The target is an AP2 domain-containing protein from Burkholderiales.

Target sequence: MLYREVEIFNGDRYRVPQCIQRIDHRATHGWQLRYGGTRLFSDGSKDGSGAEAALALATRELLRRIGTLEAPTTLQSAPSANKASGLPPGISGPIVRGRAGGRARDCSLAVLLPRFGEAARRRSVYIATEGTFTQAKLRAAVKRAVAMRAEAEEAYRKAATRARRAEAKVIRAMLLAGEFRRRAPREAKKAA

Starting binder sequence: DEKYSKMSDKEAAKEFRKLFRKYGFGPEYIDAFESYFPGSLRSFLSNPDAEERVKKLKKIIDE

The predicted pose of the binder on its target:
């Protein structure tokens, strides 16, 4: 569940979107937005009576930031400084594999293909056998692997942007529909 | 009703997604609704106003 129920210092409970956190520390009471920087939306009261209004303001600002900022990604943009091969990010090898019944081994590159919302997919890009290997074949295989990875990265970025924009519209629609309304912590909501 | 109160969380998520697909939401929107919806999906589904709430959300998003 990407949202959570939060109890504030006075016992009231709220359902809170991701990226918004409750602050109840000494005299400070409010909602801290943590998306594209931090901002505190103070209750404007000391007894928690302003917490619902403050949450609505924080949620509105979250929507604005989601609509104007690029989606966060975890894609690697450069190879590790310690990568001995000098290969681009997400590409490794050559990986040498033995063959049944013969001495002719082959080699390939491994390409890690990112997928939004799914585990990354690993693909093999053939280079040559032991008897046919050349540096030209290695360079050609690297070029193919780079192209394959670039296509997967572009698809990932497009899917991440679509997902983030849907989240913004969903949060706004739920706010306008009243789906985030406060509930009293000690009272039954209604008979079953 | 009593069907929904006995439903597993997996079954509730399946029915929740089915209801939102019925009203024309695509997968990115359904994923977002499932992720951000307050309370349990089972509780939402058991409420007799569930379809009306989905219709209202659709109207807001389409505007």
């Amino acid at each position: 569940m990407l949202y959570r129920e939060v109890e504030i210092f006075n016992g009231d409970r709220y359902r809170v979107p991701q990226c918004i956190q409750r602050i109840d520390h000494r005299a400070t009471h409010g909602w801290q937005l943590r998306y594209g920087g931090t901002r505190l939306f103070s209750d404007g009261s000391k007894d928690g009576s302003g917490a619902e209004a403050a949450l609505a303001l924080a949620t509105r600002e979250l929507l604005r930031r989601i609509g104007t900022l690029e989606a966060p990604t975890t894609l690697q943009s450069a190879p590790s400084a310690n990568k001995a091969s000098g290969l681009p990010p997400g590409i490794s090898g050559p990986i040498v594999r033995g063959r049944a019944g013969g001495r002719a081994r082959d080699c390939s590159l491994a390409v890690l293909l990112p997928r939004f919302g799914e585990a990354a997919r690993r693909r093999s890009v053939y280079i040559a056998t032991e008897g046919t290997f050349t540096q030209a074949k290695l360079r050609a295989a690297v070029k193919r692997a780079v192209a394959m990875r670039a296509e997967a990265e572009e698809a990932y970025r497009k899917a991440a942007t679509r997902a983030r924009r849907a989240e913004a519209k969903v949060i706004r629609a739920m706010l306008l529909a009243g789906e985030f309304r406060r509930r009293a912590p000690r009272e039954a909501k209604k008979a079953a | 009703d009593e069907k929904y109160s006995k439903m597993s969380d997996k079954e509730a998520a399946k029915e929740f997604r089915k209801l939102f697909r019925k009203y024309g939401f695509g997968p990115e929107y359904i994923d977002a609704f499932e992720s951000y919806f307050p309370g349990s999906l089972r509780s939402f589904l058991s409420n007799p106003d569930a379809e009306e709430r989905v219709k209202k959300l659709k109207k807001i998003i389409d505007e």

All structures and binding outcomes here are computer predictions, not laboratory measurements.

## Design 1

Problem: How does the starting binder respond to P38S in a loop, with L57M and I60Y in helix 5?

Solution: It is predicted to bind worse. S38 gives up proline's contact with target E179, and M57 only brushes target A173 and M174, where leucine sat snugly. Y60 keeps isoleucine's contacts and adds a backbone hydrogen bond with target R172, but the binder moves and its E28 loses a salt bridge to target R162. The losses seem to outweigh the gains.

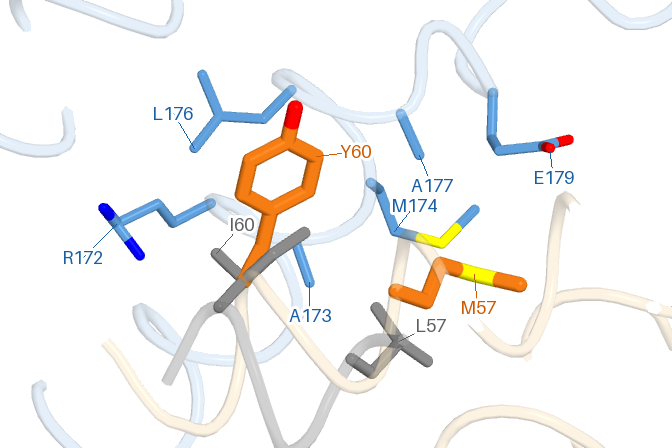
I60Y and L57M near target R172, A173, M174 and A177, with old side chains gray, new ones orange and target residues blue. Each close-up shows one of several predicted models, with close polar atoms joined by dashes; a bond that most other predictions lack is treated as absent in the text.

## Design 2

Problem: What do F33N, L57V and I60K do to the starting binder?

Solution: They are predicted to impair binding severely, leaving no reliable placement. The original residues cover a nonpolar stretch of target helix: F33 meets V170 and M174, L57 meets A173 and M174, and I60 meets A173, L176 and A177. Polar asparagine, shorter valine and charged lysine probably cover it poorly.

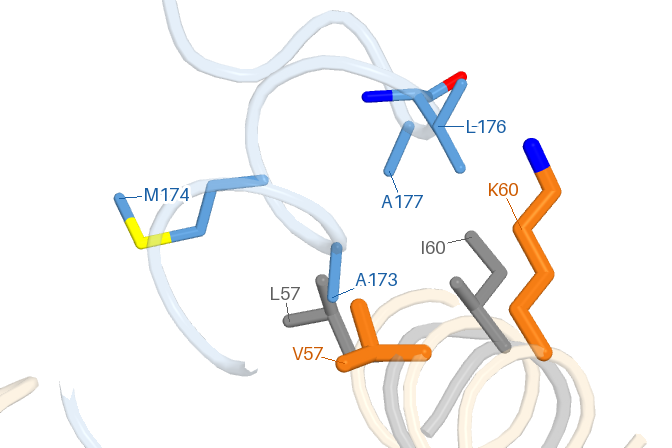
I60K and L57V overlaid on the earlier pose, beside target A173, M174, L176 and A177.

## Design 3

Problem: How does the starting binder fare with S35R and Y36F in helix 3, plus R53Y in helix 5?

Solution: Predicted binding is much worse, and the model cannot settle on a complex. S35 originally grazes target M1, Y36 rests against target E167 and I171, and R53 forms a salt bridge with target E179. Tyrosine cannot supply that positive charge, one possible cause among these changes.

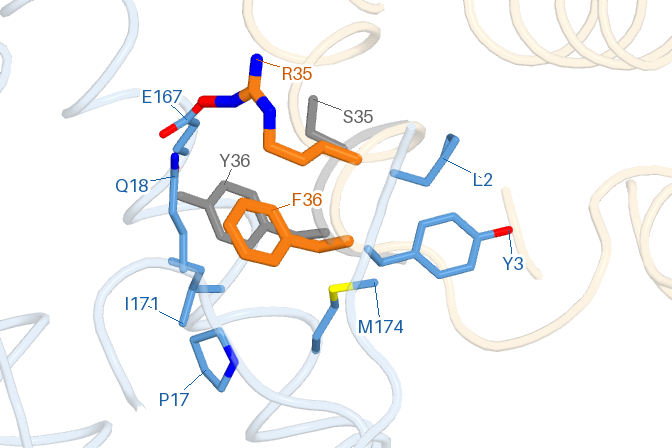
Y36F and S35R near target Y3, E167, I171 and M174.

## Design 4

Problem: What follows from F33M, S35D and P38D in the starting binder?

Solution: These changes are predicted to diminish binding greatly, with no dependable docking. Flexible methionine replaces the flat ring against target V170 and M174. The aspartates add negative charge near an acidic part of the target, one replacing the proline that touches target E179. Looser packing and repulsion are both plausible.

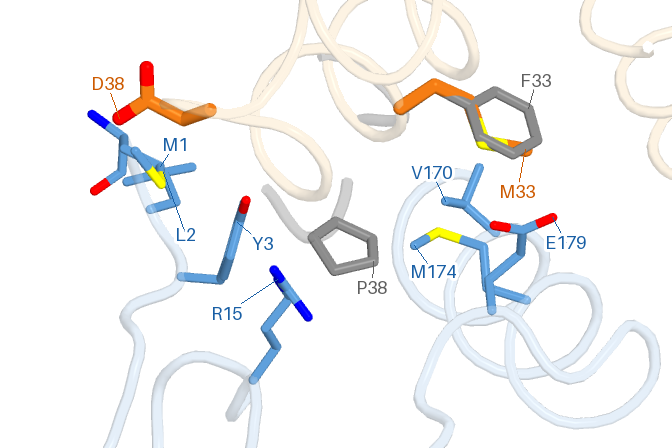
P38D and F33M overlaid on the earlier pose, near target V170, M174 and E179.

## Design 5

Problem: Do S35E, F37L and P38S help or hinder the starting binder?

Solution: The design is predicted to bind worse. E35 puts a negative charge close to target E167, which binder Y36 no longer touches. F37 lay against target M174 and E179, whereas the smaller L37 only skims M174. S38 loses proline's contact with target E179. Repulsion and thinner packing probably both contribute.

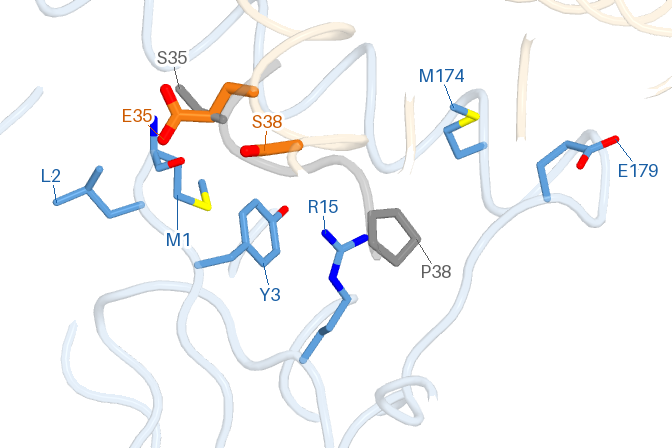
S35E and P38S near target M1, Y3, R15 and E179.

## Design 6

Problem: Y36F removes a hydroxyl from the starting binder, and I61V removes a methyl group. What is the effect?

Solution: Together they are predicted to impair binding. F36 retains target E167 and I171 and also reaches target M1, L2 and Y3. However, isoleucine 61 sat against target V170 and A173, while valine only brushes target K169 and A173. Binder E28 also packs less against target R162. The ring's wider reach apparently fails to compensate.

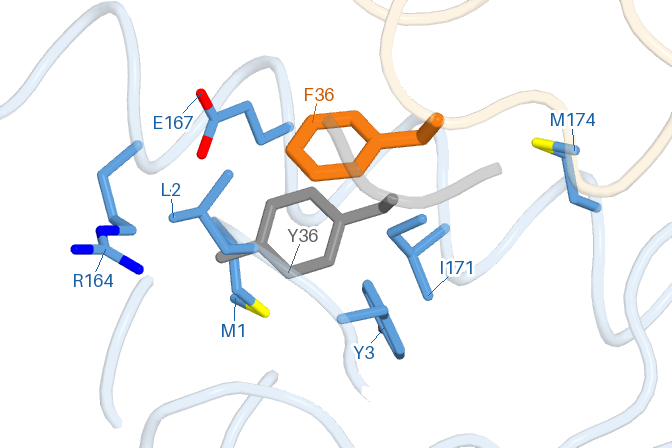
Y36F among target M1, L2, Y3, E167 and I171.

## Design 7

Problem: What happens when the starting binder receives F37Y, R53T and K56R?

Solution: It is predicted to bind far worse, and its position becomes uncertain. Threonine cannot reproduce the R53 salt bridge to target E179, and Y37 adds a hydroxyl to a ring lying against target M174 and E179. Either may matter more than K56R, which preserves the charge beside target A177.

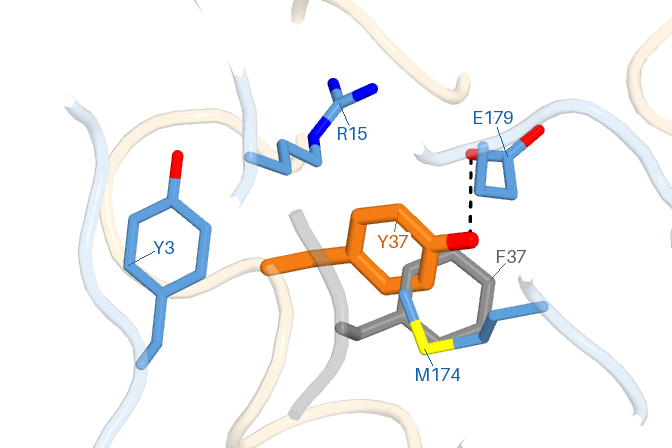
F37Y near target Y3, R15, M174 and E179.

## Design 8

Problem: How do E28R, K56D and L57I affect the starting binder?

Solution: A large loss of binding is predicted, without a trustworthy complex. E28R turns a salt bridge with target R162 into a potential repulsion. K56D reverses the charge beside target A177, and L57I alters the branching against target A173 and M174. Their individual effects cannot be separated.

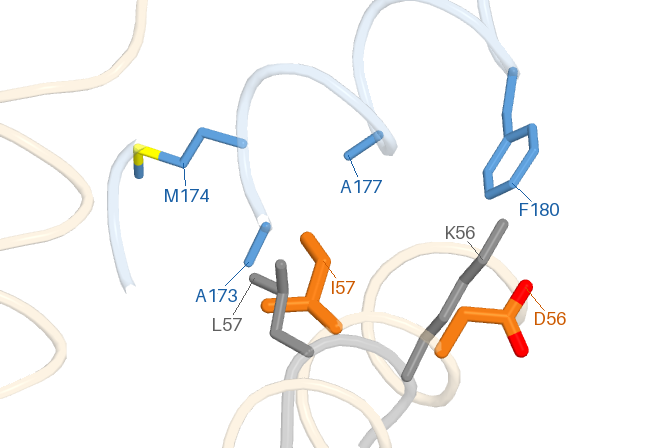
L57I and K56D beside target A173, M174, A177 and F180.

## Design 9

Problem: What is expected from F37N, G39Y and R53S in the starting binder?

Solution: They are predicted to diminish binding sharply, and no convincing arrangement emerges. Small polar residues replace both the ring against target M174 and the arginine paired with target E179. Tyrosine may also crowd the loop where glycine just touches target R15.

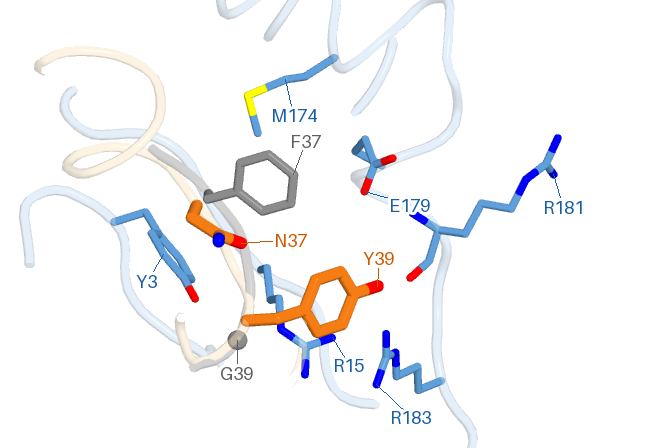
G39Y and F37N overlaid on the earlier pose, near target R15, M174 and E179.

## Design 10

Problem: How does the starting binder take P38E with R53Q?

Solution: The pair is predicted to impair binding heavily, leaving the docking unresolved. Both original residues contact target E179. Removing a positive partner while adding a negative neighbor probably makes the binder less compatible with that glutamate.

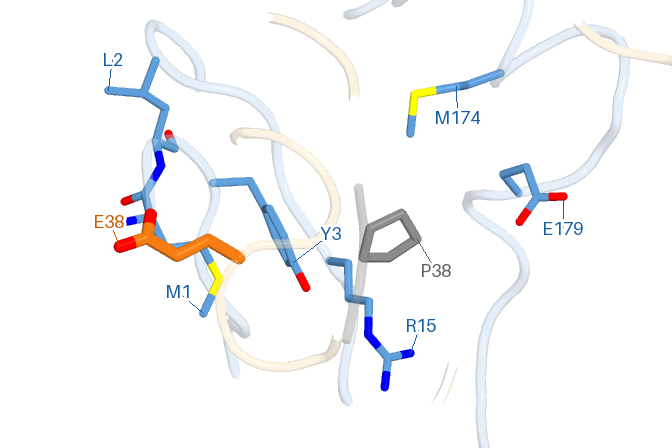
P38E overlaid on the earlier pose, near target Y3, R15 and E179.

## Design 11

Problem: What do Y36F, P38Q and K56N together do to the starting binder?

Solution: They are predicted to improve binding. Residue 36 leaves target E167 and I171 to nestle among target Y3, R15, M174, E179 and F180, a largely nonpolar setting that should suit phenylalanine. F36 and Q38 each make a backbone hydrogen bond with target R15, and binder D49 pairs with target R183. These gains appear to outweigh lighter contact between N56 and target A177 and lost packing at binder E28, A32 and L57.

Y36F also appears in designs 3 and 6, so its value may depend on its companions. All three changes carry forward into the best design so far.

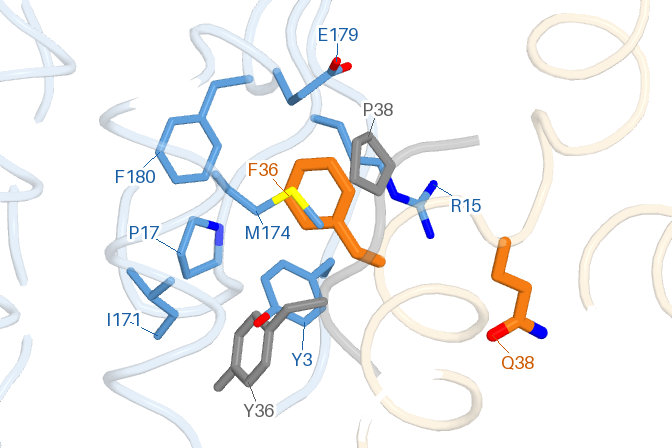
Y36F and P38Q near target Y3, R15, M174, E179 and F180.

## Design 12

Problem: How does design 11 respond to E28K in helix 3 and S43E in helix 4?

Solution: It is predicted to bind better. Unlike serine, E43 has the reach and charge for a salt bridge with target R182. Binder E63 also pairs with target R172, while binder D49 lets go of target R183. Residue 28 has no lasting target contact before or after, so S43E is the likelier contributor, though it is not tested alone. Both changes are kept in the best design so far.

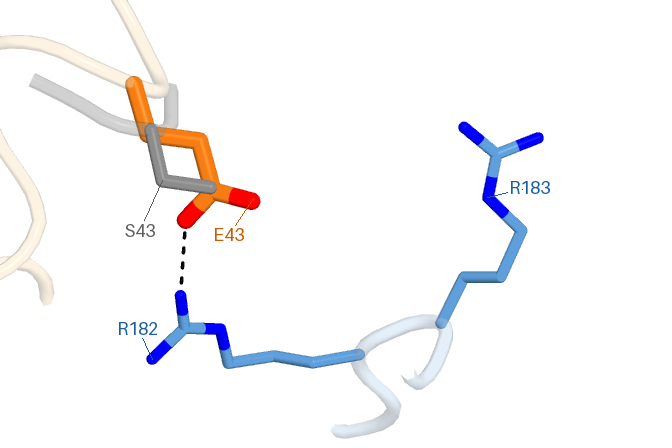
S43E near target R182 and R183.

## Design 13

Problem: What is the result of adding V54N, I60Y and E63R to design 12?

Solution: The design is predicted to bind much worse and cannot be placed reliably. E63R puts a like charge where there was a salt bridge to target R172. Y60 is bulkier than the isoleucine against target A173, L176 and A177. V54 makes no regular target contact, so any effect of asparagine there may be indirect.

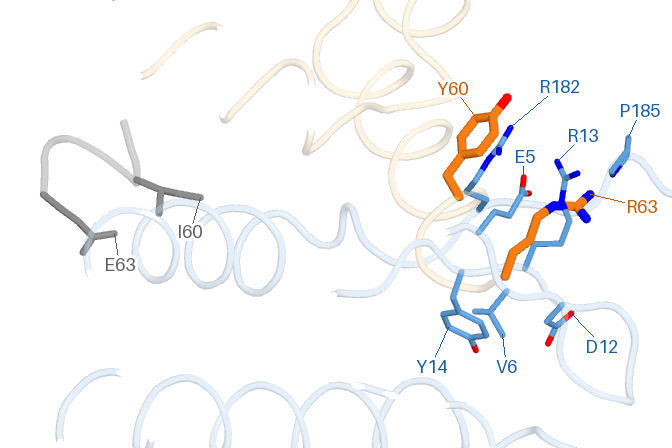
I60Y and E63R overlaid on the earlier pose, with target E5, R13, Y14 and R182.

## Design 14

Problem: How does design 12 fare with S40D in a loop, plus R53N and L57Y in helix 5?

Solution: The changes are predicted to diminish binding greatly. D40 forms salt bridges with target R15 and R182, which serine only grazed, and residue 57 trades target A173 for M174 while keeping A177. But N53 loses the bridge to target E179, and the binder repositions. Its Q38 releases target R15, its E43 releases R182, and its I60 leaves A177. The new charge pairs seem to displace existing interactions.

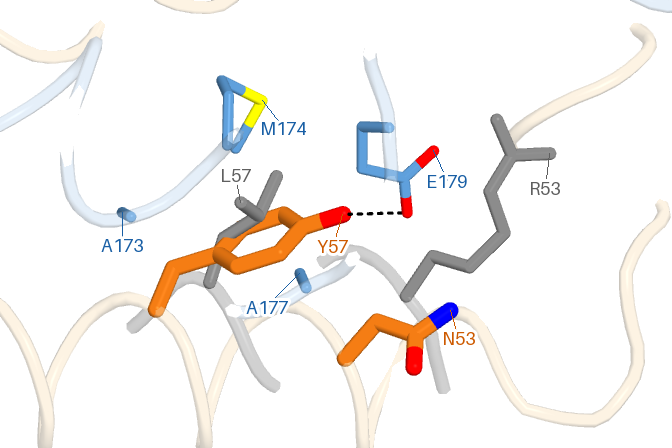
L57Y and R53N beside target A173, M174, A177 and E179.

## Design 15

Problem: What do A32Y in helix 3, with L57Y and I61V in helix 5, do to design 12?

Solution: This combination is predicted to boost binding. A32 touched only target V170, whereas Y32 also covers target A166 and E167 and hydrogen-bonds to the backbone of target A163. Y57 gives up target A173 but lies against target M174, A177 and E179, hydrogen-bonding to E179. Each tyrosine thus offers both a packing surface and a polar tip. V61 keeps target K169 but loses A173.

Elsewhere, binder Y29 gains target A166, and binder S35 makes hydrogen bonds with target M1 and R15, while binder Q38 and I60 lose target R15 and A177, respectively. L57Y accompanies R53 here, unlike in design 14, which may help explain the contrast. All three changes join the best design so far.

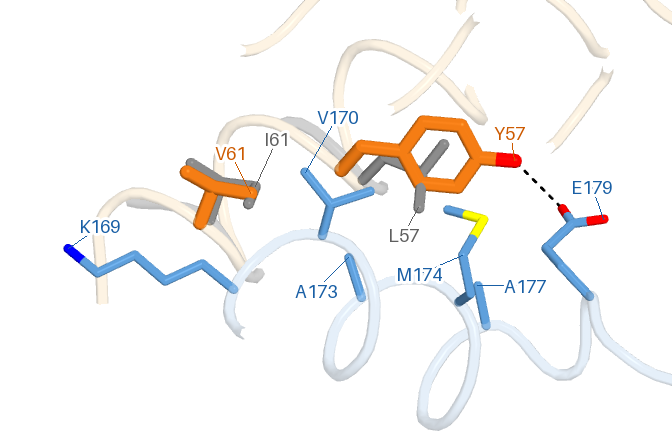
L57Y and I61V beside target K169, A173, M174, A177 and E179.

## Design 16

Problem: How do F36M, P48A and R53M affect design 15?

Solution: Binding is predicted to be far worse, with no dependable bound arrangement. Methionine lacks both the ring that F36 sets among target Y3, M174 and F180 and the charge that R53 offers target E179. P48 has no consistent target contact, making the other two changes likelier causes.

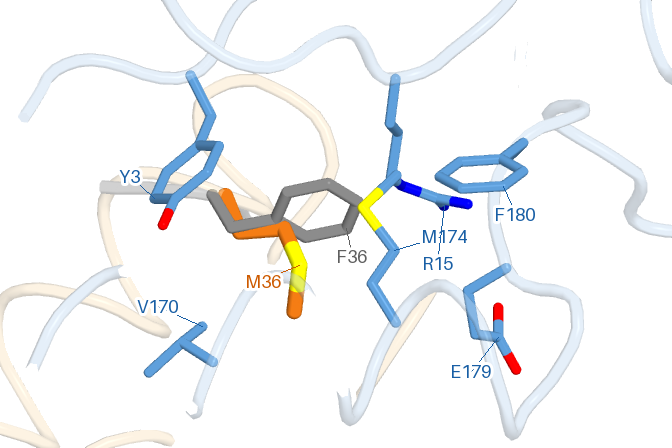
F36M among target Y3, R15, M174, E179 and F180.

## Design 17

Problem: What happens to design 15 with F33L, F36D and F37P, all in helix 3?

Solution: They are predicted to impair binding drastically, and the model finds no credible fit. All three original rings press against target M174. Leucine covers less surface, aspartate brings negative charge near target E179, and proline may distort the helix.

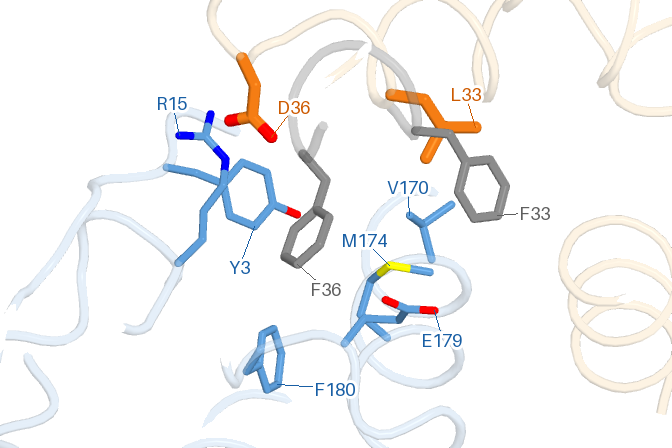
F36D and F33L overlaid on the earlier pose, near target Y3, V170, M174 and F180.

## What this target wants

Design 15 is the best overall and is predicted to bind far better than the starting binder. It carries E28K, A32Y, Y36F, P38Q, S43E, K56N, L57Y and I61V.

Final sequence: DEKYSKMSDKEAAKEFRKLFRKYGFGPKYIDYFESFFQGSLREFLSNPDAEERVKNYKKIVDE

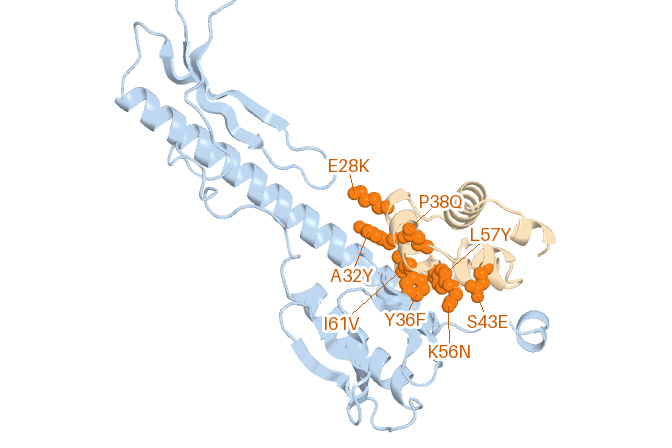
The final complex, with the target pale blue, the binder pale orange and side chains that differ from the start as orange spheres.

The predictions favor an aromatic face on binder helix 3. Y29 and Y32 cover target A166 and V170, while F33, F36 and F37 gather around target M174, with F36 extending to target Y3 and F180. On helix 5, they favor tyrosine at 57 to pack and hydrogen-bond at target E179, and isoleucine at 60 against target A173 and L176.

Around this core, the favored design has complementary charges: binder R53 with target E179, binder E43 with target R182, and binder E63 with target R172. A small, neutral serine at binder position 35 hydrogen-bonds with target M1 and R15.

The predictions argue against replacing binder F33, F37, R53 or I60, removing the ring at 36, or placing acidic residues at 35 or 38. Every design that replaces R53 is predicted to bind far worse. Because changes always come in groups, these preferences are inferences about combinations, and no single change is shown to be decisive.